The target is holo-[acyl-carrier-protein] synthase from Bacillota, the enzyme that attaches a phosphopantetheine arm to acyl carrier protein. The site is a mostly helical surface with an adjoining loop, where hydrophobic side chains lie among charged ones.

Target sequence: MYIGTDIIEIQRFEKLTAYESGLCRIFTKQELELTKDLSYAKKLETLAGKFAGKEATVKALGTGFDRNISFKDIEILKNEKGKPILNLHNKAKELSDELAISEYNISISHCSNYAIAMVILT

The starting design is an 83-residue minibinder: SIIRDITLKLYLQMPEDDSEMDEEAVISEFRKLAEAEVEDPEERERAAKEFEKEVKEVMKKRPDIKSLIEVVESAGFNFIASR

Structure prediction before any mutation:
């Protein structure tokens, strides 16, 4: 069982991603598409939550040290009920398989100022 | 951590075409960002040396990586994981 948590300040996330191409380096097209109709404030909260989820996943995996995992290899979408769903791709998926991980669980919460994520990989 | 934040900020600011950047240029850019974020010169120097060490370690372990953007991203992941 592998566990990671992360808490981020949404204002700091906003400043980090203010650069022209920042969102595209962190988020997949599908992740961004899910936010296209949200207000700026709601989009920021949603993406900050996903970013916290990606960092929590990195902590849970502990990195393979010899892996080149991308932020986009850790993808957080929603199921039909709106629950966050964690998908691992490419080098992240390969590491997950090497660790014999078969189940990805994620929970995300936020308020106006902070986002928190918890990831459990079993 | 402040090293993680600066590393990620650098990663997000790097141009898509990084052919003009080498290892020294990347470390120099980290130092510039650290000056803006960290007031204590000893903390700045410690962060810069730790970043440089991590960049060199990534390049040593992954000589197949030809993109400095990917090297910096990998360093960022290692800093995330190590805290």

The binder meets the site mainly through its first and fourth helices. Each variant makes one or two swaps in the working design, the best binder so far, and is compared with it. All structures and binding effects here are computed, not measured, and may be mistaken.

## Positions 11 and 73

What is the verdict on Tyr11→Asn/Glu73→Ser? Very detrimental, by prediction. The binder's Tyr11 lies against the target's Arg25 and Phe71, while its Glu73 hydrogen-bonds to the target's Ser70 and the backbone of Phe71. The shorter replacements probably cannot reach these partners, but the variant has no reliable placement in which to check.

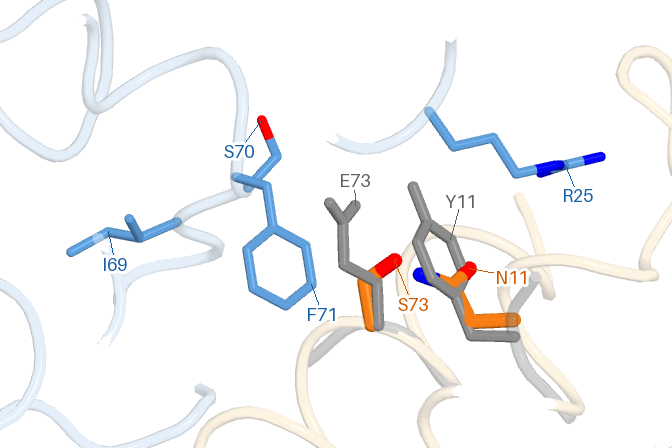
Tyr11→Asn/Glu73→Ser near the target's Arg25, Ser70 and Phe71, with old side chains gray, new ones orange and target residues blue. Only one of the repeated predictions is pictured each time, with dashes for its possible hydrogen bonds; the text goes by what most predictions agree on, which may be fewer bonds.

## Position 5

How does Asp5→Pro look for binding? Very poor; predicted binding deteriorates sharply, and the binder's position becomes uncertain. Its Asp5 forms a salt bridge with the target's Arg12. Proline lacks that charge and may also distort the first helix.

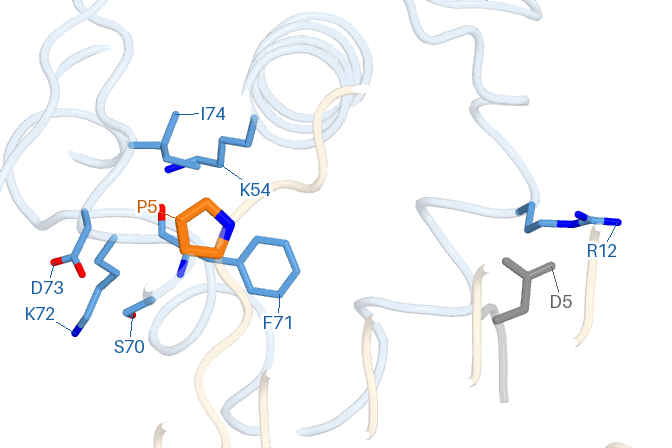
Asp5→Pro laid onto the earlier design's pose, with the target's Arg12 and Phe71.

## Position 13

Is binding impaired by Gln13→Trp? Yes, severely, according to the prediction. The binder's Gln13, in the first helix, rests against the target's Tyr19. Tryptophan may be too bulky there, though no dependable complex emerges to confirm it.

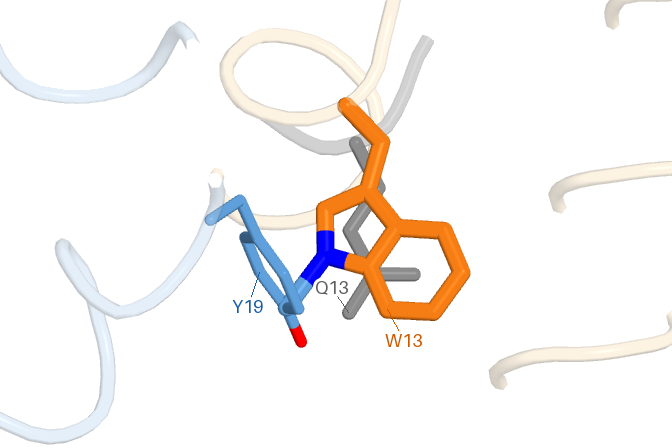
Gln13→Trp beside the target's Tyr19.

## Positions 8 and 11

What is the verdict on Leu8→Ala/Tyr11→Arg? Strongly detrimental in the model, with no clear binding arrangement. The binder's Leu8 normally touches the target's Leu16 and Phe71. Alanine strips away much of that hydrophobic surface, while arginine could be repelled by the target's Arg25. Either might be responsible.

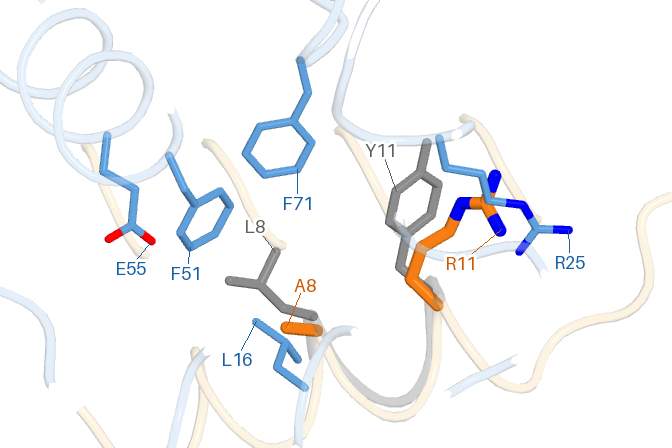
Leu8→Ala/Tyr11→Arg laid onto the earlier design's pose, with the target's Leu16, Arg25 and Phe71.

## Positions 5 and 81

How does Asp5→Ile/Ala81→Ser look? Poor; predicted binding deteriorates. The binder's Ile5 only grazes the target's Arg12 and Leu16, giving up the salt bridge. In the fourth helix, Ser81 loses alanine's contact with the target's Thr63 and just brushes Lys59. Both losses could contribute.

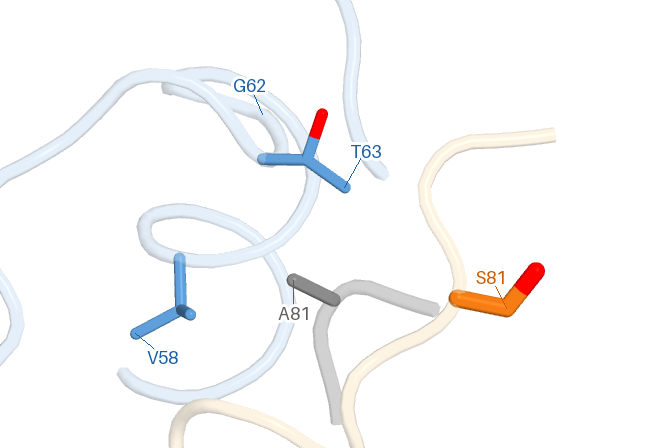
Ala81→Ser near the target's Val58, Gly62 and Thr63.

## Position 62

Is binding impaired by Arg62→Glu? No, it is predicted to stay about the same, and the swap is not kept. In a binder loop, Arg62 lies against the target's Asp66 and Asn68. Glutamate gains a hydrogen bond to the backbone of the target's Arg67 but brings negative charge near Asp66, effects that may cancel.

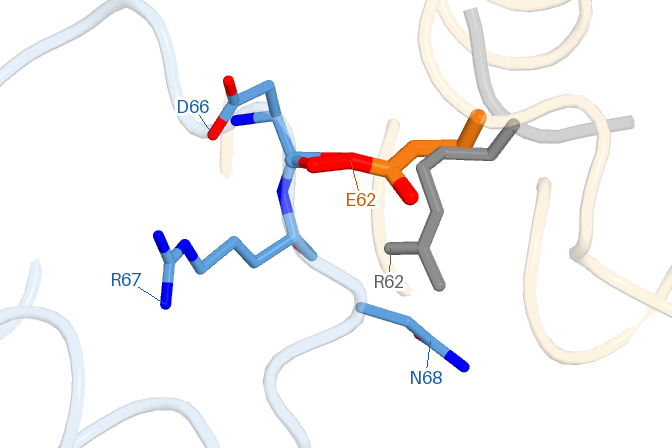
Arg62→Glu beside the target's Asp66, Arg67 and Asn68.

## Positions 11 and 73 again

What is the verdict on Tyr11→Arg/Glu73→Phe? Highly detrimental, the prediction says, and the binder cannot be placed with certainty. Phenylalanine cannot make glutamate's hydrogen bonds to the target's Ser70 and Phe71, and the tyrosine ring beside its Arg25 is gone too. The two effects cannot be separated.

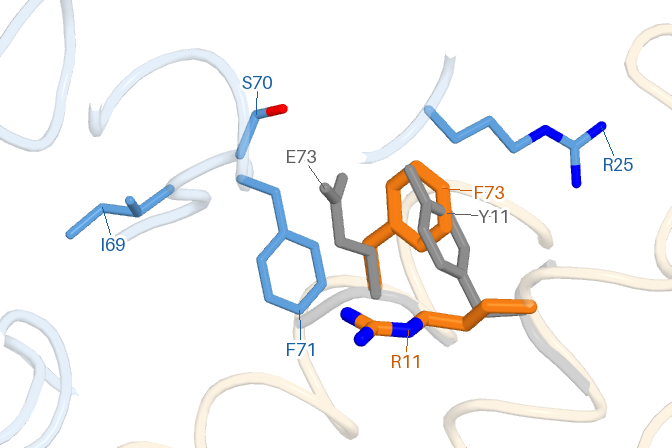
Tyr11→Arg/Glu73→Phe laid onto the earlier design's pose, with the target's Arg25, Ser70 and Phe71.

## Positions 9 and 13

How does Lys9→Ile/Gln13→Gly look? Very poor; modelled binding falls steeply, leaving no trustworthy complex. The binder's Lys9 only skims the target's Leu16. Glycine removes the side chain that meets the target's Tyr19 and may loosen the helix, though the isoleucine could also matter.

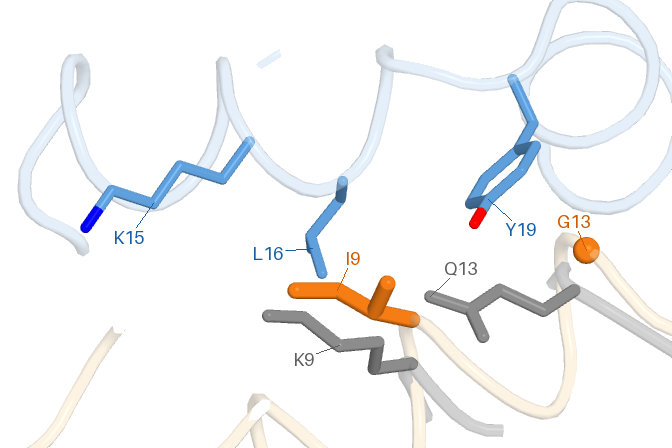
Lys9→Ile/Gln13→Gly near the target's Lys15, Leu16 and Tyr19.

## Position 8

Is binding impaired by Leu8→Ala alone? Yes, greatly, by prediction, and the placement is again unreliable. The binder's leucine presumably fills space between the target's Leu16 and Phe71 that a methyl group cannot. This swap could by itself account for the earlier result with Leu8→Ala/Tyr11→Arg.

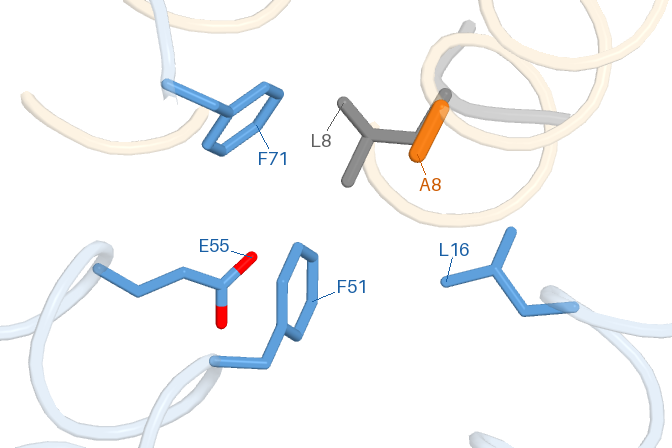
Leu8→Ala among the target's Leu16, Phe51 and Phe71.

## Positions 11 and 77

What is the verdict on Tyr11→Ile/Phe77→Ala? Severely detrimental in the model, which finds no convincing arrangement. The binder's Phe77, in the fourth helix, covers the target's Val58, Ile69, Ser70 and Phe71. Alanine probably leaves a gap there, but the simultaneous loss of the binder's Tyr11 clouds the cause.

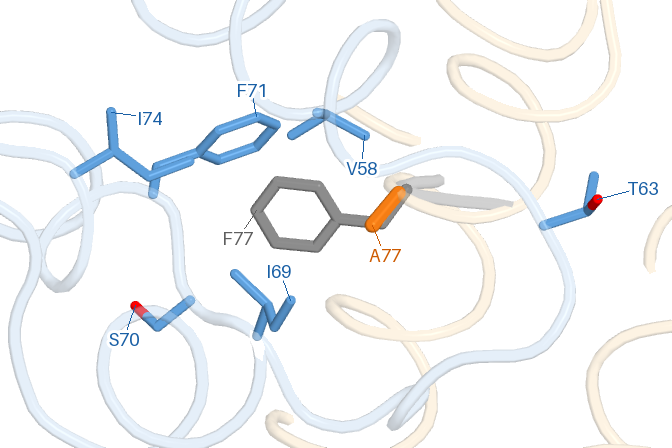
Phe77→Ala near the target's Val58, Ile69, Ser70 and Phe71.

## Positions 76 and 77

How does Gly76→Ala/Phe77→Ile look? Promising: predicted binding improves, and this becomes the working design. The binder's Ile77 keeps phenylalanine's partners, so the patch does not seem to need a ring. Its Ala76 makes no lasting target contact but may stiffen the fourth helix. Elsewhere, the binder's Leu8 now reaches the target's Phe51, and its Arg62 sits near the target's similarly charged Lys91. Neither swap can take sole credit.

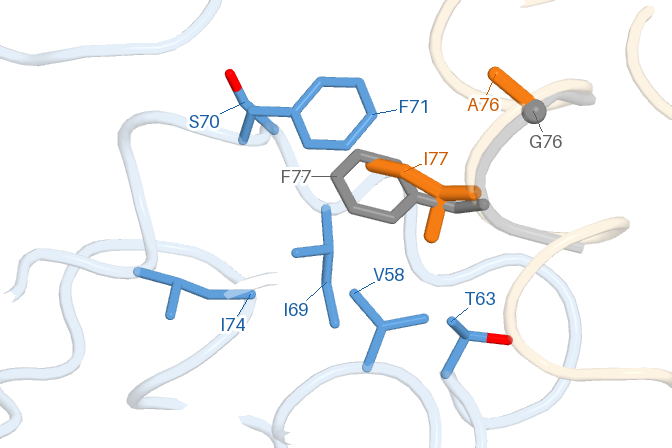
Gly76→Ala/Phe77→Ile with the target's Val58, Ile69, Ser70 and Phe71.

## Positions 8 and 80

Is binding impaired by Leu8→Met/Ile80→Ala? Yes, it is predicted to weaken. The binder's Met8 keeps leucine's partners and adds the target's Ile26. Its Ile80, however, sits against the target's Glu55, Val58, Lys59 and Phe71, whereas alanine loses Phe71 and hardly reaches the rest. That loss is the likelier cause, although neither swap is tested alone.

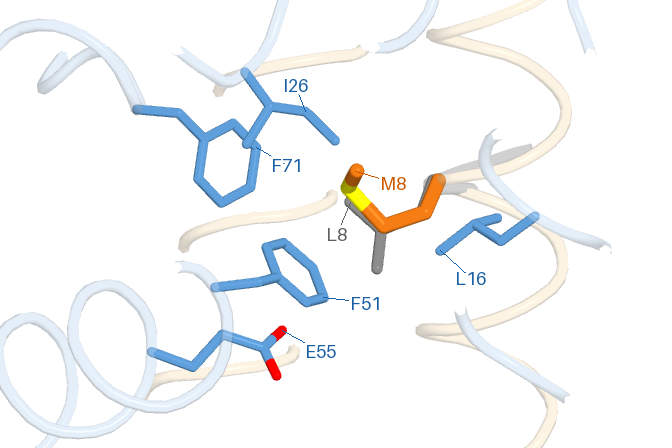
Leu8→Met among the target's Leu16, Ile26, Phe51 and Phe71.

## Positions 16 and 69

What is the verdict on Glu16→Gln/Ile69→Asp? Neutral, by prediction, so the working design stays. Both binder positions go from brushing the target's Arg25 to firmer contact, and Asp69 forms a salt bridge with it. The new contacts do not explain the lack of gain; perhaps removing one acid offsets adding another.

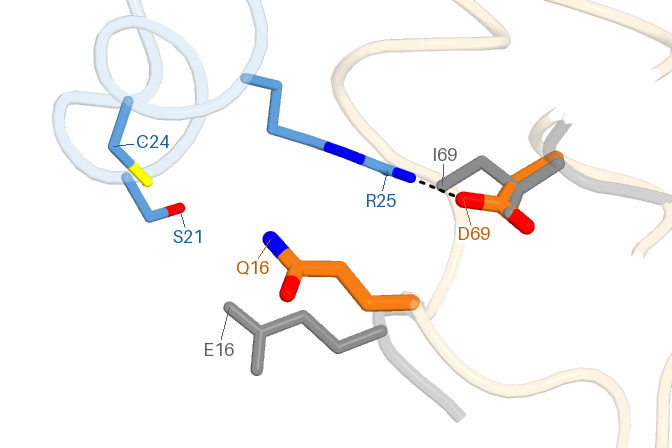
Glu16→Gln/Ile69→Asp near the target's Ser21 and Arg25.

## Position 62 again

How does Arg62→Asn look? Promising: computed binding improves, and the swap is carried forward. In the working design, Arg62 hydrogen-bonds to the backbone of the target's Asp66 but lies near its positive Lys91. Asparagine only grazes the target's Asn68, while the binder's Lys61 gains a salt bridge to Asp66. A neutral side chain may help by avoiding both arginine's repulsion from Lys91 and the repulsion glutamate met at Asp66.

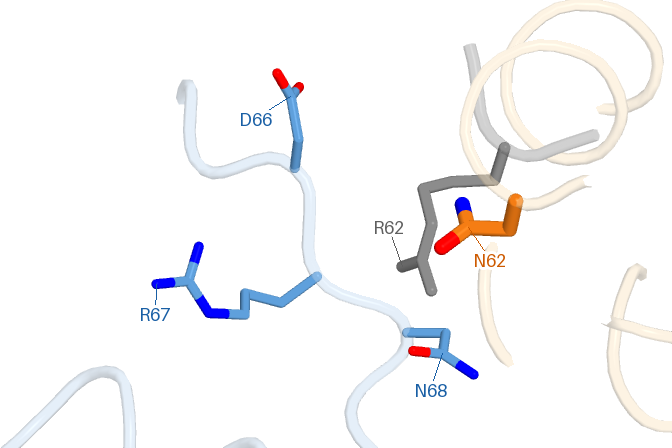
Arg62→Asn beside the target's Asp66, Arg67 and Asn68.

## Positions 4 and 78

Is binding impaired by Arg4→Ile/Asn78→Ile? Not at all; it is predicted to strengthen, and both swaps join the working design. The binder's Ile78 settles against the target's Phe65, which asparagine scarcely reaches. Its Arg4 pairs with the target's Asp6 but lies near the positive Lys59, whereas Ile4 has no persistent contact. The binder's Arg83 now bridges to the target's Asp6 and Glu55, also near Lys59, while its Lys61 loses the bridge to Asp66. The gain may come from hydrophobic contact, rearranged charges or both.

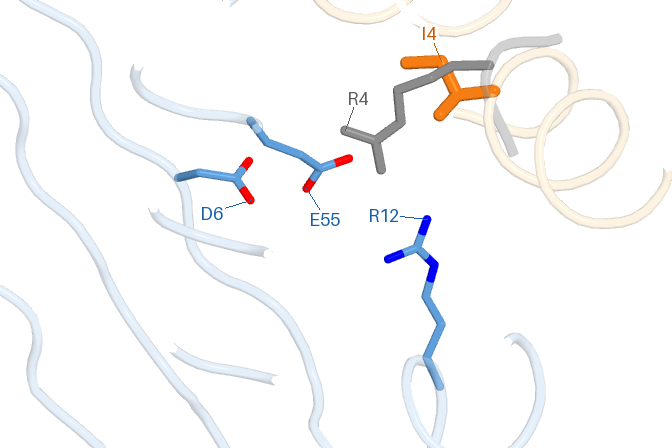
Arg4→Ile near the target's Asp6, Arg12 and Glu55.

## Position 81

What is the verdict on Ala81→Lys? Detrimental, by prediction. The binder's Ala81 now rests on the target's Phe65. Lysine keeps that contact and adds the target's Gly62, so lost contacts are not the explanation. A long, charged side chain may simply suit this nonpolar spot less well.

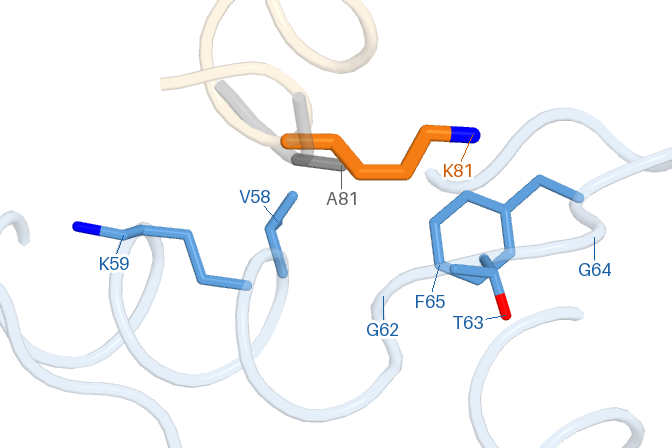
Ala81→Lys near the target's Lys59, Gly62 and Phe65.

## Positions 9 and 14

How does Lys9→Val/Met14→Glu look? Very poor; predicted binding collapses, with no credible placement. The binder's Met14, just past the first helix, shares a backbone hydrogen bond with the target's Arg25, which glutamate could in principle keep. Its Lys9 makes only glancing contact with the target's Leu16. These contacts leave the result unexplained.

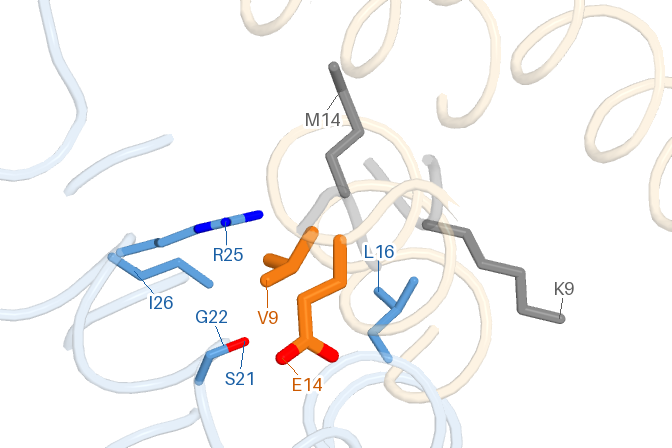
Lys9→Val/Met14→Glu laid onto the earlier design's pose, with the target's Leu16, Gly22 and Arg25.

## What this target wants

The best design overall carries Arg4→Ile/Arg62→Asn/Gly76→Ala/Phe77→Ile/Asn78→Ile. It is predicted to bind far better than the start, with a confidently modelled interface.

Final sequence: SIIIDITLKLYLQMPEDDSEMDEEAVISEFRKLAEAEVEDPEERERAAKEFEKEVKEVMKKNPDIKSLIEVVESAAIIFIASR

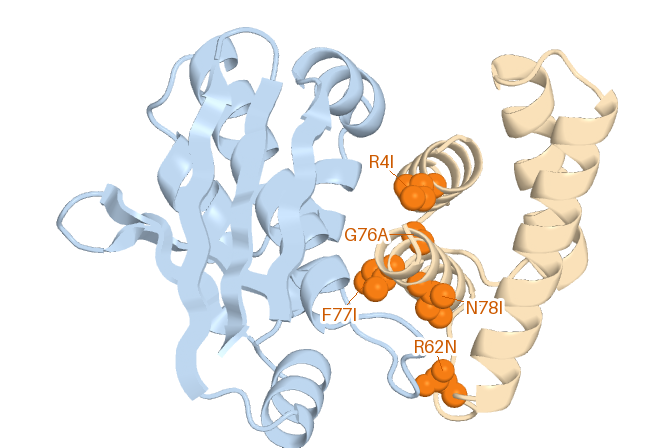
The whole final complex, with the target pale blue, the binder pale orange and side chains that differ from the start as orange spheres.

On the binder's first helix, the predictions favor a sizeable hydrophobic side chain at position 8, facing the target's Leu16, Phe51 and Phe71, with the binder's untested Leu12 alongside. They also favor keeping Asp5 for the target's Arg12, Gln13 for its Tyr19, and Tyr11 for its Arg25 and Phe71, although Tyr11 is only ever swapped in pairs.

On the fourth helix, they favor isoleucines at 77, 78 and 80, covering the target's Val58, Phe65 and Phe71, with small alanines at 76 and 81. The binder's Glu73 supplies hydrogen bonds to the target's Ser70 and Phe71, and its Arg83 pairs with the target's Asp6 and Glu55. Much of this evidence also comes from paired swaps or from contacts alone. At binder position 62, neutral asparagine is preferred.

The clearest things to avoid, by prediction, are proline at binder position 5, alanine at 8, tryptophan at 13 and lysine at 81. Shrinking 77 or 80 to alanine, or replacing Lys9 with a branched hydrophobic residue, also looks risky, though those swaps are never isolated.